Scientist: The target is the uracil-DNA glycosylase inhibitor from Caudoviricetes: MTNLSDIIEKETGKQLVIQESILMLPEEVEEVIGNKPESDILVHTAYDESTDENVMLLTSDAPEYKPWALVIQDSNGENKIKML

The starting antibody Fv, numbered sequentially along each chain, is: VH: EVQLLESGGGLVQPGGSLRLSCAASGFTFDDYAMSWVRQAPGKGLEWVSSIGGSGRSSYYADSVKGRFTISRDNSKNTLYLQMNSLRAEDTAVYYCARDDVKKMLYFGGLGVWGQGTTVTVSS VL: QAVLTQPASLSASPGASASLTCTLRSGTSDGTPRIYWYQQKPGSPPQYLLRYSPASEKQQGSGVPSRFSGSKDASANAGILLISGLQSEDEADYYCMITGLRDVVFGGGTKLTVL

Co-folded model of the target and the binder:
Amino acid sequence: MTNLSDIIEKETGKQLVIQESILMLPEEVEEVIGNKPESDILVHTAYDESTDENVMLLTSDAPEYKPWALVIQDSNGENKIKML
Amino acid sequence: EVQLLESGGGLVQPGGSLRLSCAASGFTFDDYAMSWVRQAPGKGLEWVSSIGGSGRSSYYADSVKGRFTISRDNSKNTLYLQMNSLRAEDTAVYYCARDDVKKMLYFGGLGVWGQGTTVTVSS
Amino acid sequence: QAVLTQPASLSASPGASASLTCTLRSGTSDGTPRIYWYQQKPGSPPQYLLRYSPASEKQQGSGVPSRFSGSKDASANAGILLISGLQSEDEADYYCMITGLRDVVFGGGTKLTVL
Repeated sequence: MTNLSDIIEKETGKQLVIQESILMLPEEVEEVIGNKPESDILVHTAYDESTDENVMLLTSDAPEYKPWALVIQDSNGENKIKML
Repeated sequence: EVQLLESGGGLVQPGGSLRLSCAASGFTFDDYAMSWVRQAPGKGLEWVSSIGGSGRSSYYADSVKGRFTISRDNSKNTLYLQMNSLRAEDTAVYYCARDDVKKMLYFGGLGVWGQGTTVTVSS
Repeated sequence: QAVLTQPASLSASPGASASLTCTLRSGTSDGTPRIYWYQQKPGSPPQYLLRYSPASEKQQGSGVPSRFSGSKDASANAGILLISGLQSEDEADYYCMITGLRDVVFGGGTKLTVL
């Protein structure tokens, strides 16, 4: 059973605690990511104190939680997006 | 120089409506999420609402959901708050604030604030 | 739904240090989110002071004196605003704030009196 923090660690090399998860509609996601997902997206957030960055893992909804994108918001509020 | 200037406050009866405006200058307006924060006399700060840079996503405090509508006109560099069904507890100074986040996936800090506009709801 | 609790008031002498706490009660998270600090003087809007992280100790707002700093107490799940070398102009209301994906939460504020 792969947990979401392990996916974040695989992509970032950091063990971060998921602080919250919320469901976003495809059109909300498109505004930020530039691509419209085919279904609702769960956004799982973690905060990296050492870099002052918000790390967000975007997955499909339950039960699959299929990784879709990783977003790192830096200390200046700029998003770096990696499609998964 | 980044500036935010609120207007549209005033005296209104309970059940009435009022529209606040916030004129923005000195930055690329549609790059930034914007917020309304209010402060009742002698009380602390209360977040009211926020809207993303494009205006497509907006969020509200439970206390104002269904009564208040945040919007923006990026061609006029202006943020709005439409307040309907006003109550005495809505009496406050309303501040316009710029969010540090350029795209609204996760809210940032409120780095720039206006001077506020006063709304008084009194019978 | 997160709640931030601040003591209502605090007094300290000029030249001393003040430690303002902001305690987070979260329904869901073990981690402490980024905590923002604001100063508000009478008749004025709030002003951004700083946010705390070890990496962002230099993430202070424009013109904020270096005697303002942040830290956290992980065991108490609390952010701390430290003001050293207190001056009379530091007398103000201080608010902590956290953010989430869909909301913004302020603490109740602490009135700092410098006597």

Colleague: All structures and binding outcomes here are predictions from modeled complexes, not measurements.

Scientist: Would you classify light-chain S29T as affinity-enhancing, affinity-reducing or neutral?

Colleague: Predicted to be about neutral, so the starting design remains our template. Serine and threonine both rest against target Q19, and the added methyl group finds no new partner.

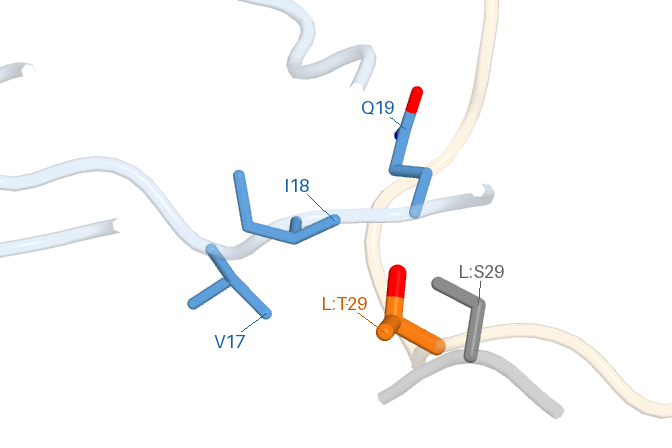
Light-chain S29T, with the old side chain in gray, the new one in orange, and target V17, I18 and Q19 in blue. Throughout, dashed lines are the polar contacts of just the one model drawn; only those that persist from model to model count as bonds in the text.

Scientist: Is the heavy-chain S57V mutant a weaker or stronger partner?

Colleague: Stronger, the prediction says, and it becomes the template. This CDR-H2 serine only grazes target E28 and E31, whereas valine settles against E28. Glutamate has a nonpolar stem, and covering it may explain the gain, which comes even though heavy-chain K102 loses its salt bridge to target E78.

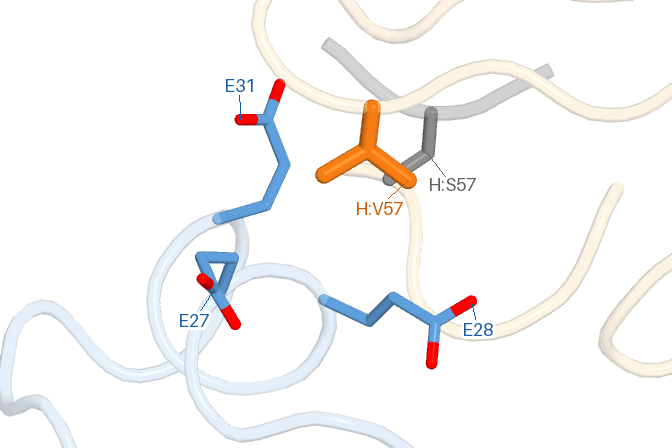
Heavy-chain S57V beside target E27, E28 and E31.

Scientist: How would heavy-chain K103T change engagement with the target?

Colleague: Modeled engagement is essentially unchanged, so the template keeps lysine. The CDR-H3 lysine hydrogen-bonds to target N79 through its backbone, and threonine bonds to the same residue. A new salt bridge between heavy-chain R56 and target E31 brings no evident benefit.

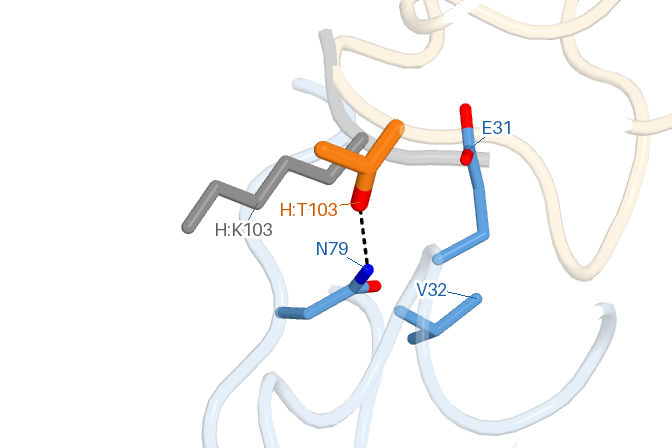
Heavy-chain K103T with target E31, V32 and N79.

Scientist: How would you classify light-chain P33Y?

Colleague: As affinity-enhancing in the prediction, and it is carried forward. Proline in CDR-L1 hardly reaches target Q19 and Y47, while tyrosine lies against Q19. The backbone of neighboring light-chain T32 also gains a hydrogen bond to that glutamine, and heavy-chain V57 meets target E31. The broad ring may help seat the loop.

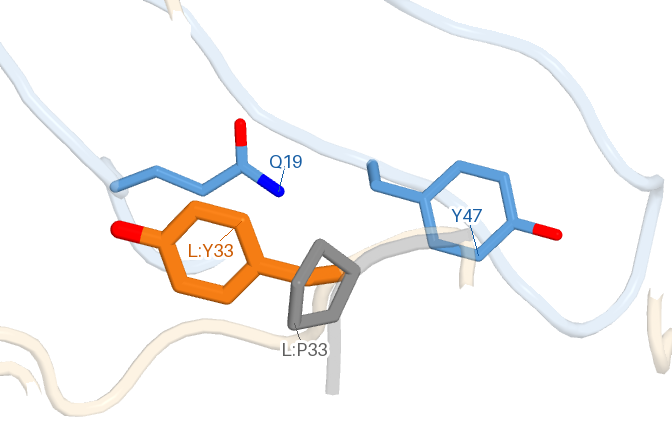
Light-chain P33Y near target Q19 and Y47.

Scientist: Does heavy-chain R56S + light-chain P54L make a weaker or stronger partner?

Colleague: Weaker, as modeled, so neither is kept. In CDR-H2, serine hydrogen-bonds to target E31, which arginine only brushes here. In CDR-L2, leucine contacts target E49 just as proline does. Light-chain Y33 loses its packing against target Q19, which may contribute, but I cannot assign the loss to either substitution.

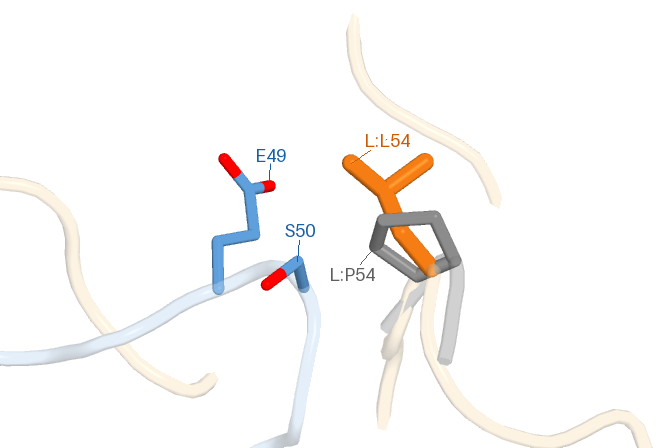
Light-chain P54L beside target E49 and S50.

Scientist: What does light-chain L101Y do to engagement?

Colleague: It weakens predicted engagement, and the template stands. This CDR-L3 leucine nestles among target E20, I22, M24, V43 and T45, with a backbone hydrogen bond to E20. Tyrosine bonds to target E28 but retains only I22 and M24 of the old partners. The largely nonpolar patch seems to suit a branched aliphatic side chain better than a long, flat one.

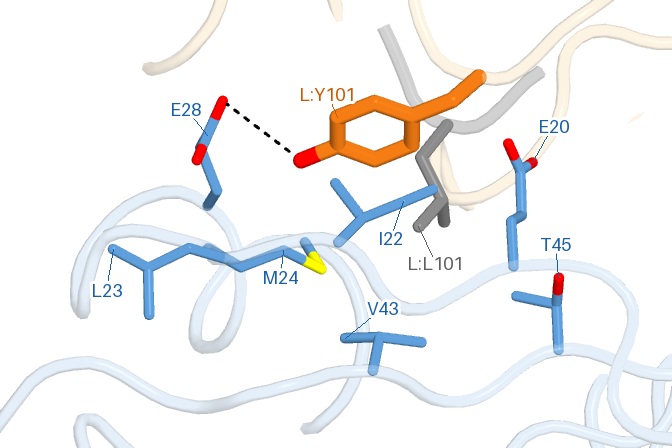
Light-chain L101Y among target E20, I22, M24, E28, V43 and T45.

Scientist: Is heavy-chain M104N affinity-enhancing, affinity-reducing or neutral?

Colleague: Computed to be affinity-enhancing, and it joins the template. Methionine in CDR-H3 merely skims target V32. Asparagine sits against target E31 and hydrogen-bonds to its backbone, so a short amide may fit this helix better. Meanwhile, heavy-chain L105 loses contact with target M24.

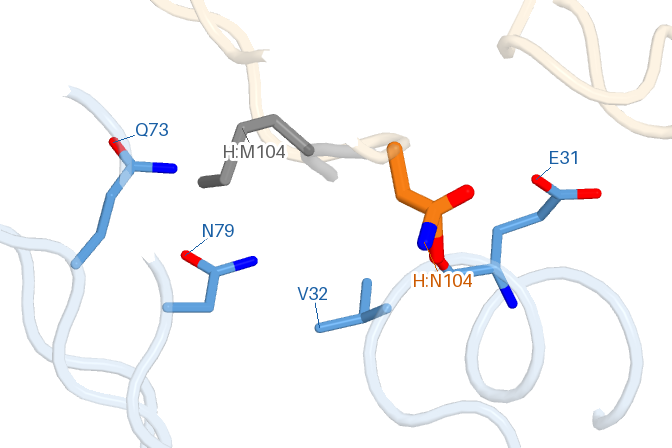
Heavy-chain M104N with target E31, V32, Q73 and N79.

Scientist: On this template, is light-chain L101Y a weaker or stronger partner?

Colleague: Much weaker in the prediction, so leucine stays. Tyrosine again gives up the backbone bond to target E20 and the packing against V43 and T45, now with no bond to E28 in return. Heavy-chain R56 and N104 also lose their bonds to target E31. Similar losses on two templates suggest a poor fit for the ring.

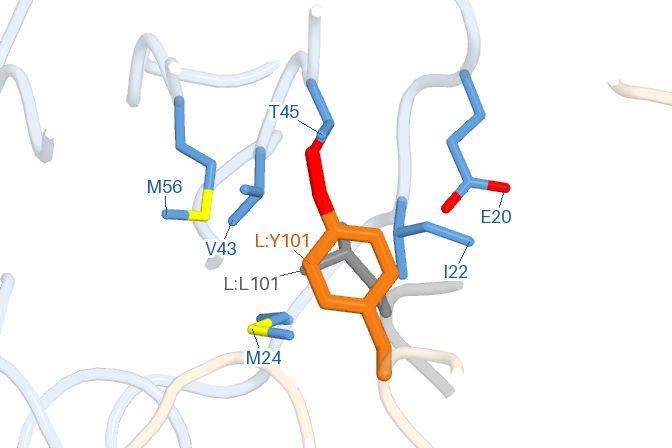
Light-chain L101Y amid target E20, I22, M24, V43, T45 and M56.

Scientist: How would heavy-chain L105F + light-chain T32S change engagement?

Colleague: The pair is expected to weaken it greatly and is not adopted. In CDR-H3, leucine contacts target V32, while phenylalanine also reaches M24, V29, I33, V43, M56 and L58. In CDR-L1, however, serine lacks threonine's hydrogen bond to the target Y47 backbone, and heavy-chain N104 lets go of target E31. Broader hydrophobic contact does not guarantee a better mutant.

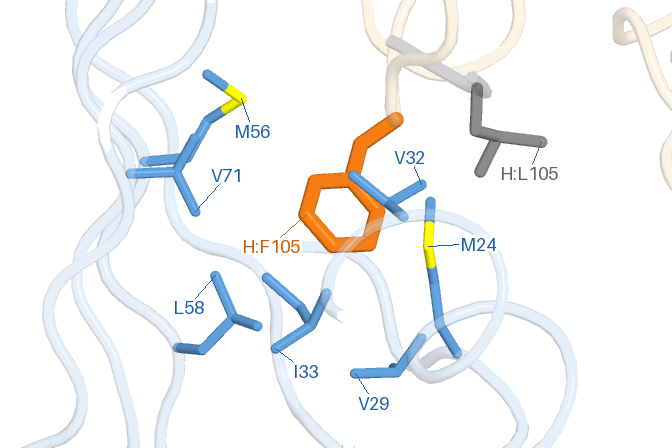
Heavy-chain L105F among target M24, V29, V32, I33, M56, L58 and V71.

Scientist: How do you classify light-chain T32S alone?

Colleague: As sharply affinity-reducing in the model, leaving the template unchanged. Serine keeps the backbone bond to target Q19 but rests against Y47 without bonding to it. Heavy-chain R56 and N104 lose their bonds to target E31. This substitution could therefore account for the preceding loss, leaving the phenylalanine's own effect unclear.

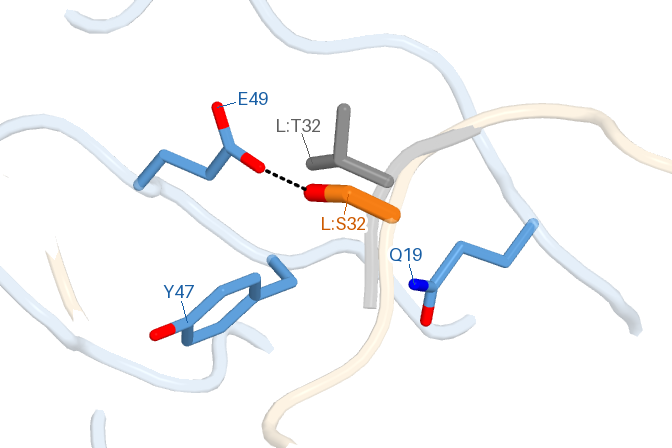
Light-chain T32S near target Q19, Y47 and E49.

Scientist: Is heavy-chain V101W a weaker or stronger partner?

Colleague: Predicted to be weaker, so valine remains. Valine in CDR-H3 touches target Q73, and tryptophan extends to N76 and G77 as well. But heavy-chain N104 parts from target E31, and light-chain S29 loses its bond to the target I18 backbone. Accommodating the bulky ring may disturb those contacts.

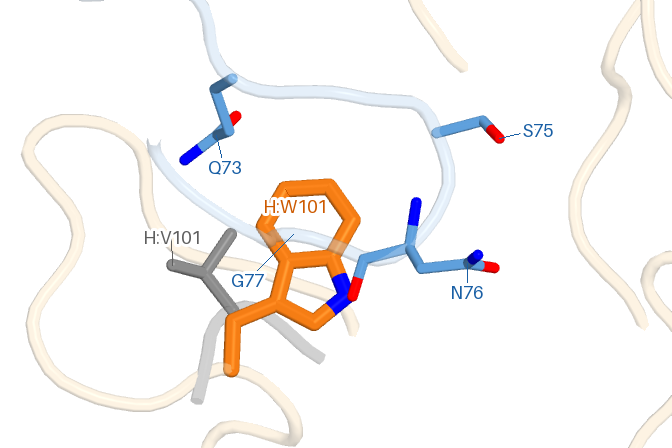
Heavy-chain V101W beside target Q73, S75, N76 and G77.

Scientist: How does light-chain Y33P affect engagement?

Colleague: It weakens computed engagement considerably, and the template keeps tyrosine. Restoring proline trades the packing against target Q19 for glancing contact with Q19 and Y47. Light-chain S29 and heavy-chain V101 and N104 lose interactions too. The reversal supports the earlier gain from tyrosine.

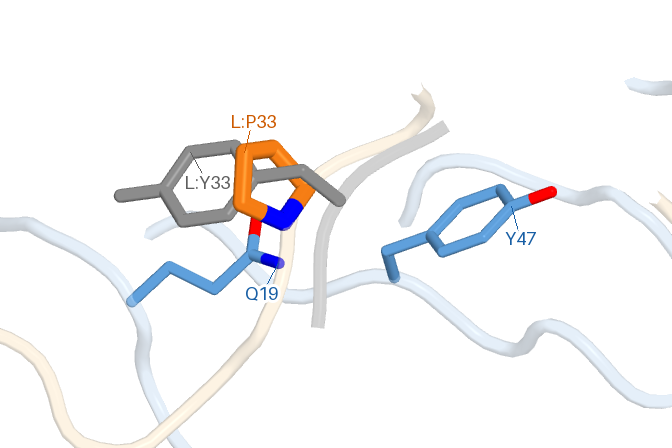
Light-chain Y33P with target Q19 and Y47.

Scientist: Which class does heavy-chain F107D + light-chain T32S fall into?

Colleague: Affinity-enhancing, by prediction, and both enter the template. Phenylalanine in CDR-H3 has no stable target contact, whereas aspartate hydrogen-bonds to target N54, a natural pairing of carboxylate and amide. Serine this time preserves threonine's bonds to target Q19 and Y47. Since light-chain T32S alone does badly on the same template, aspartate probably supplies the gain, at least alongside serine. Heavy-chain N104 loses its bond to target E31 here too, so that bond appears dispensable.

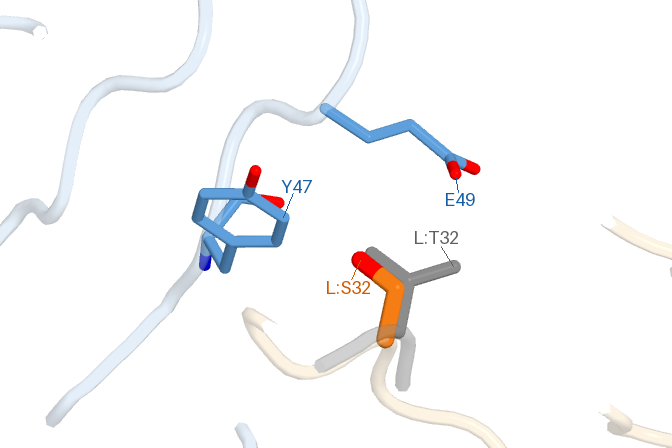
Light-chain T32S beside target Y47 and E49.

Scientist: Does light-chain R102S give a weaker or stronger partner?

Colleague: A far weaker one, as computed, so arginine is retained. From CDR-L3 it forms a salt bridge with target E28 and hydrogen-bonds to the L23 backbone. Serine does neither and scarcely reaches target I22, presumably lacking the length and charge required. Heavy-chain Y59 and D107 also lose their bonds to target E28 and N54, respectively.

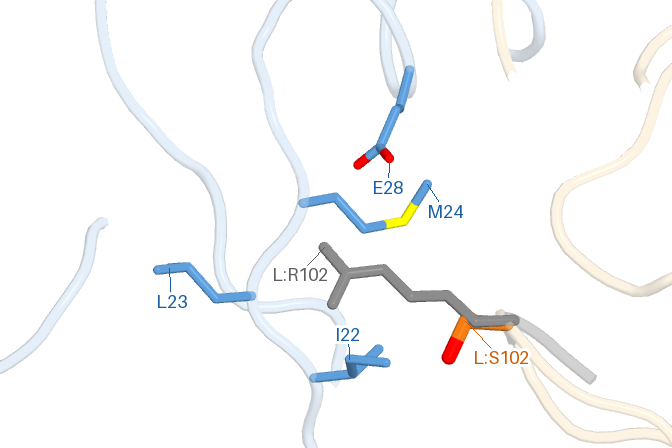
Light-chain R102S with target I22, L23, M24 and E28.

Scientist: What would heavy-chain V101E do to engagement?

Colleague: It severely weakens modeled engagement and is dropped. Valine fits against target Q73 and G77, which glutamate only grazes. The binder shifts, and heavy-chain G53, S54 and R56 lose bonds to target E30 or E31. Negative charge here may be unwelcome against an acidic target. Together with the tryptophan mutant, this suggests a site for something compact and nonpolar.

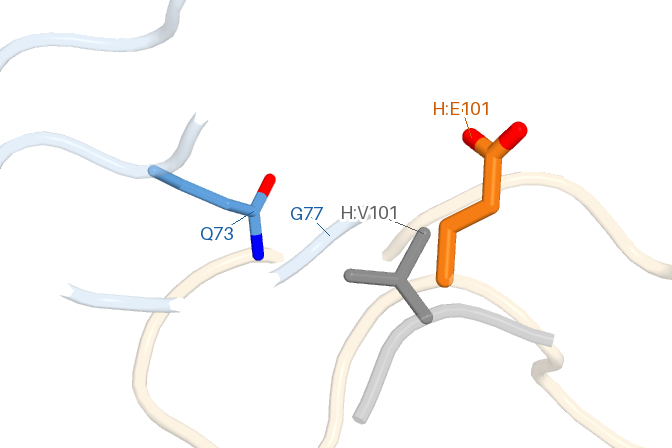
Heavy-chain V101E near target Q73 and G77.

Scientist: How would you classify heavy-chain S54G + light-chain D30V?

Colleague: As affinity-reducing in the prediction, so the template holds. Glycine in CDR-H2 keeps the backbone bond to target E31 but cannot supply serine's side-chain bond. In CDR-L1, aspartate brushes target V17, and valine finds no lasting contact. Light-chain S32 also loses its bond to target Y47. The missing hydroxyl is a plausible cause, though neither substitution is seen alone.

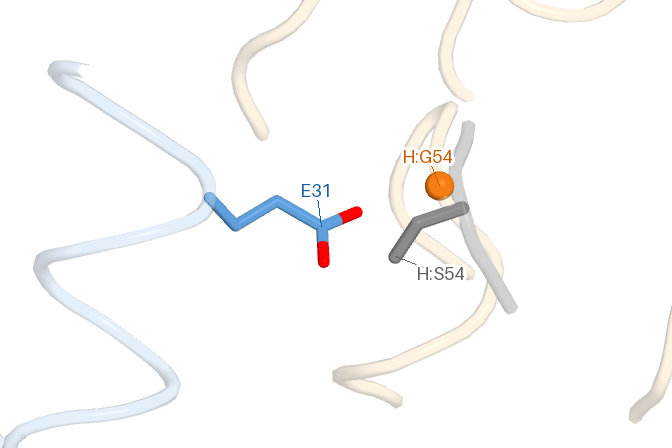
Heavy-chain S54G beside target E31.

Scientist: Which design is best overall?

Colleague: The one carrying heavy-chain S57V + M104N + F107D and light-chain T32S + P33Y. It is predicted to bind far better than the start, with moderate confidence in the modeled interface.

Its sequence is: VH: EVQLLESGGGLVQPGGSLRLSCAASGFTFDDYAMSWVRQAPGKGLEWVSSIGGSGRVSYYADSVKGRFTISRDNSKNTLYLQMNSLRAEDTAVYYCARDDVKKNLYDGGLGVWGQGTTVTVSS VL: QAVLTQPASLSASPGASASLTCTLRSGTSDGSYRIYWYQQKPGSPPQYLLRYSPASEKQQGSGVPSRFSGSKDASANAGILLISGLQSEDEADYYCMITGLRDVVFGGGTKLTVL

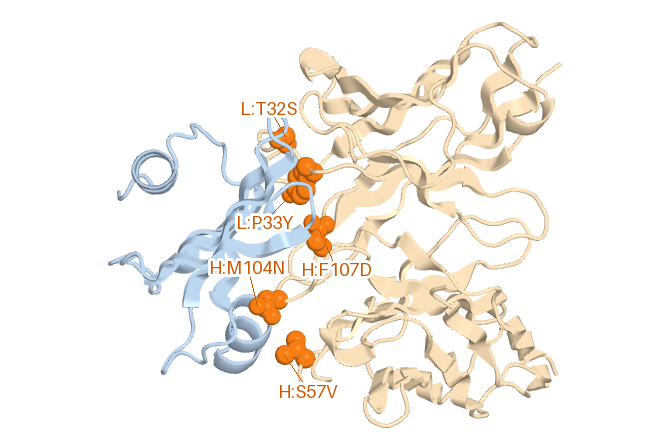
The whole final complex, with the target in pale blue, the binder in pale orange, and side chains that differ from the start as orange spheres.

Scientist: What does this target want from a binder?

Colleague: The predictions favor well-fitted packing alongside positive charges placed at the target's acidic residues. In the light chain, that means leucine at 101 against target I22, M24, V43 and T45, arginine at 102 reaching target E28, and tyrosine at 33 on target Q19. Light-chain R34 and R51 pair with target D52, and light-chain K72 with target E49, though no mutant probes them.

In the heavy chain, they favor valine at 57 against target E28 and E31, and valine at 101 against target Q73 and G77. Short polar residues suit other heavy-chain sites: asparagine at 104, which ends up against target V32, probably aspartate at 107 for target N54, and perhaps serine at 54 for target E31.

They disfavor tyrosine at light-chain 101, serine at light-chain 102, proline at light-chain 33, tryptophan or glutamate at heavy-chain 101, and light-chain T32S without heavy-chain F107D. A larger side chain can add local contacts while others disappear, so each substitution is best judged across the whole interface.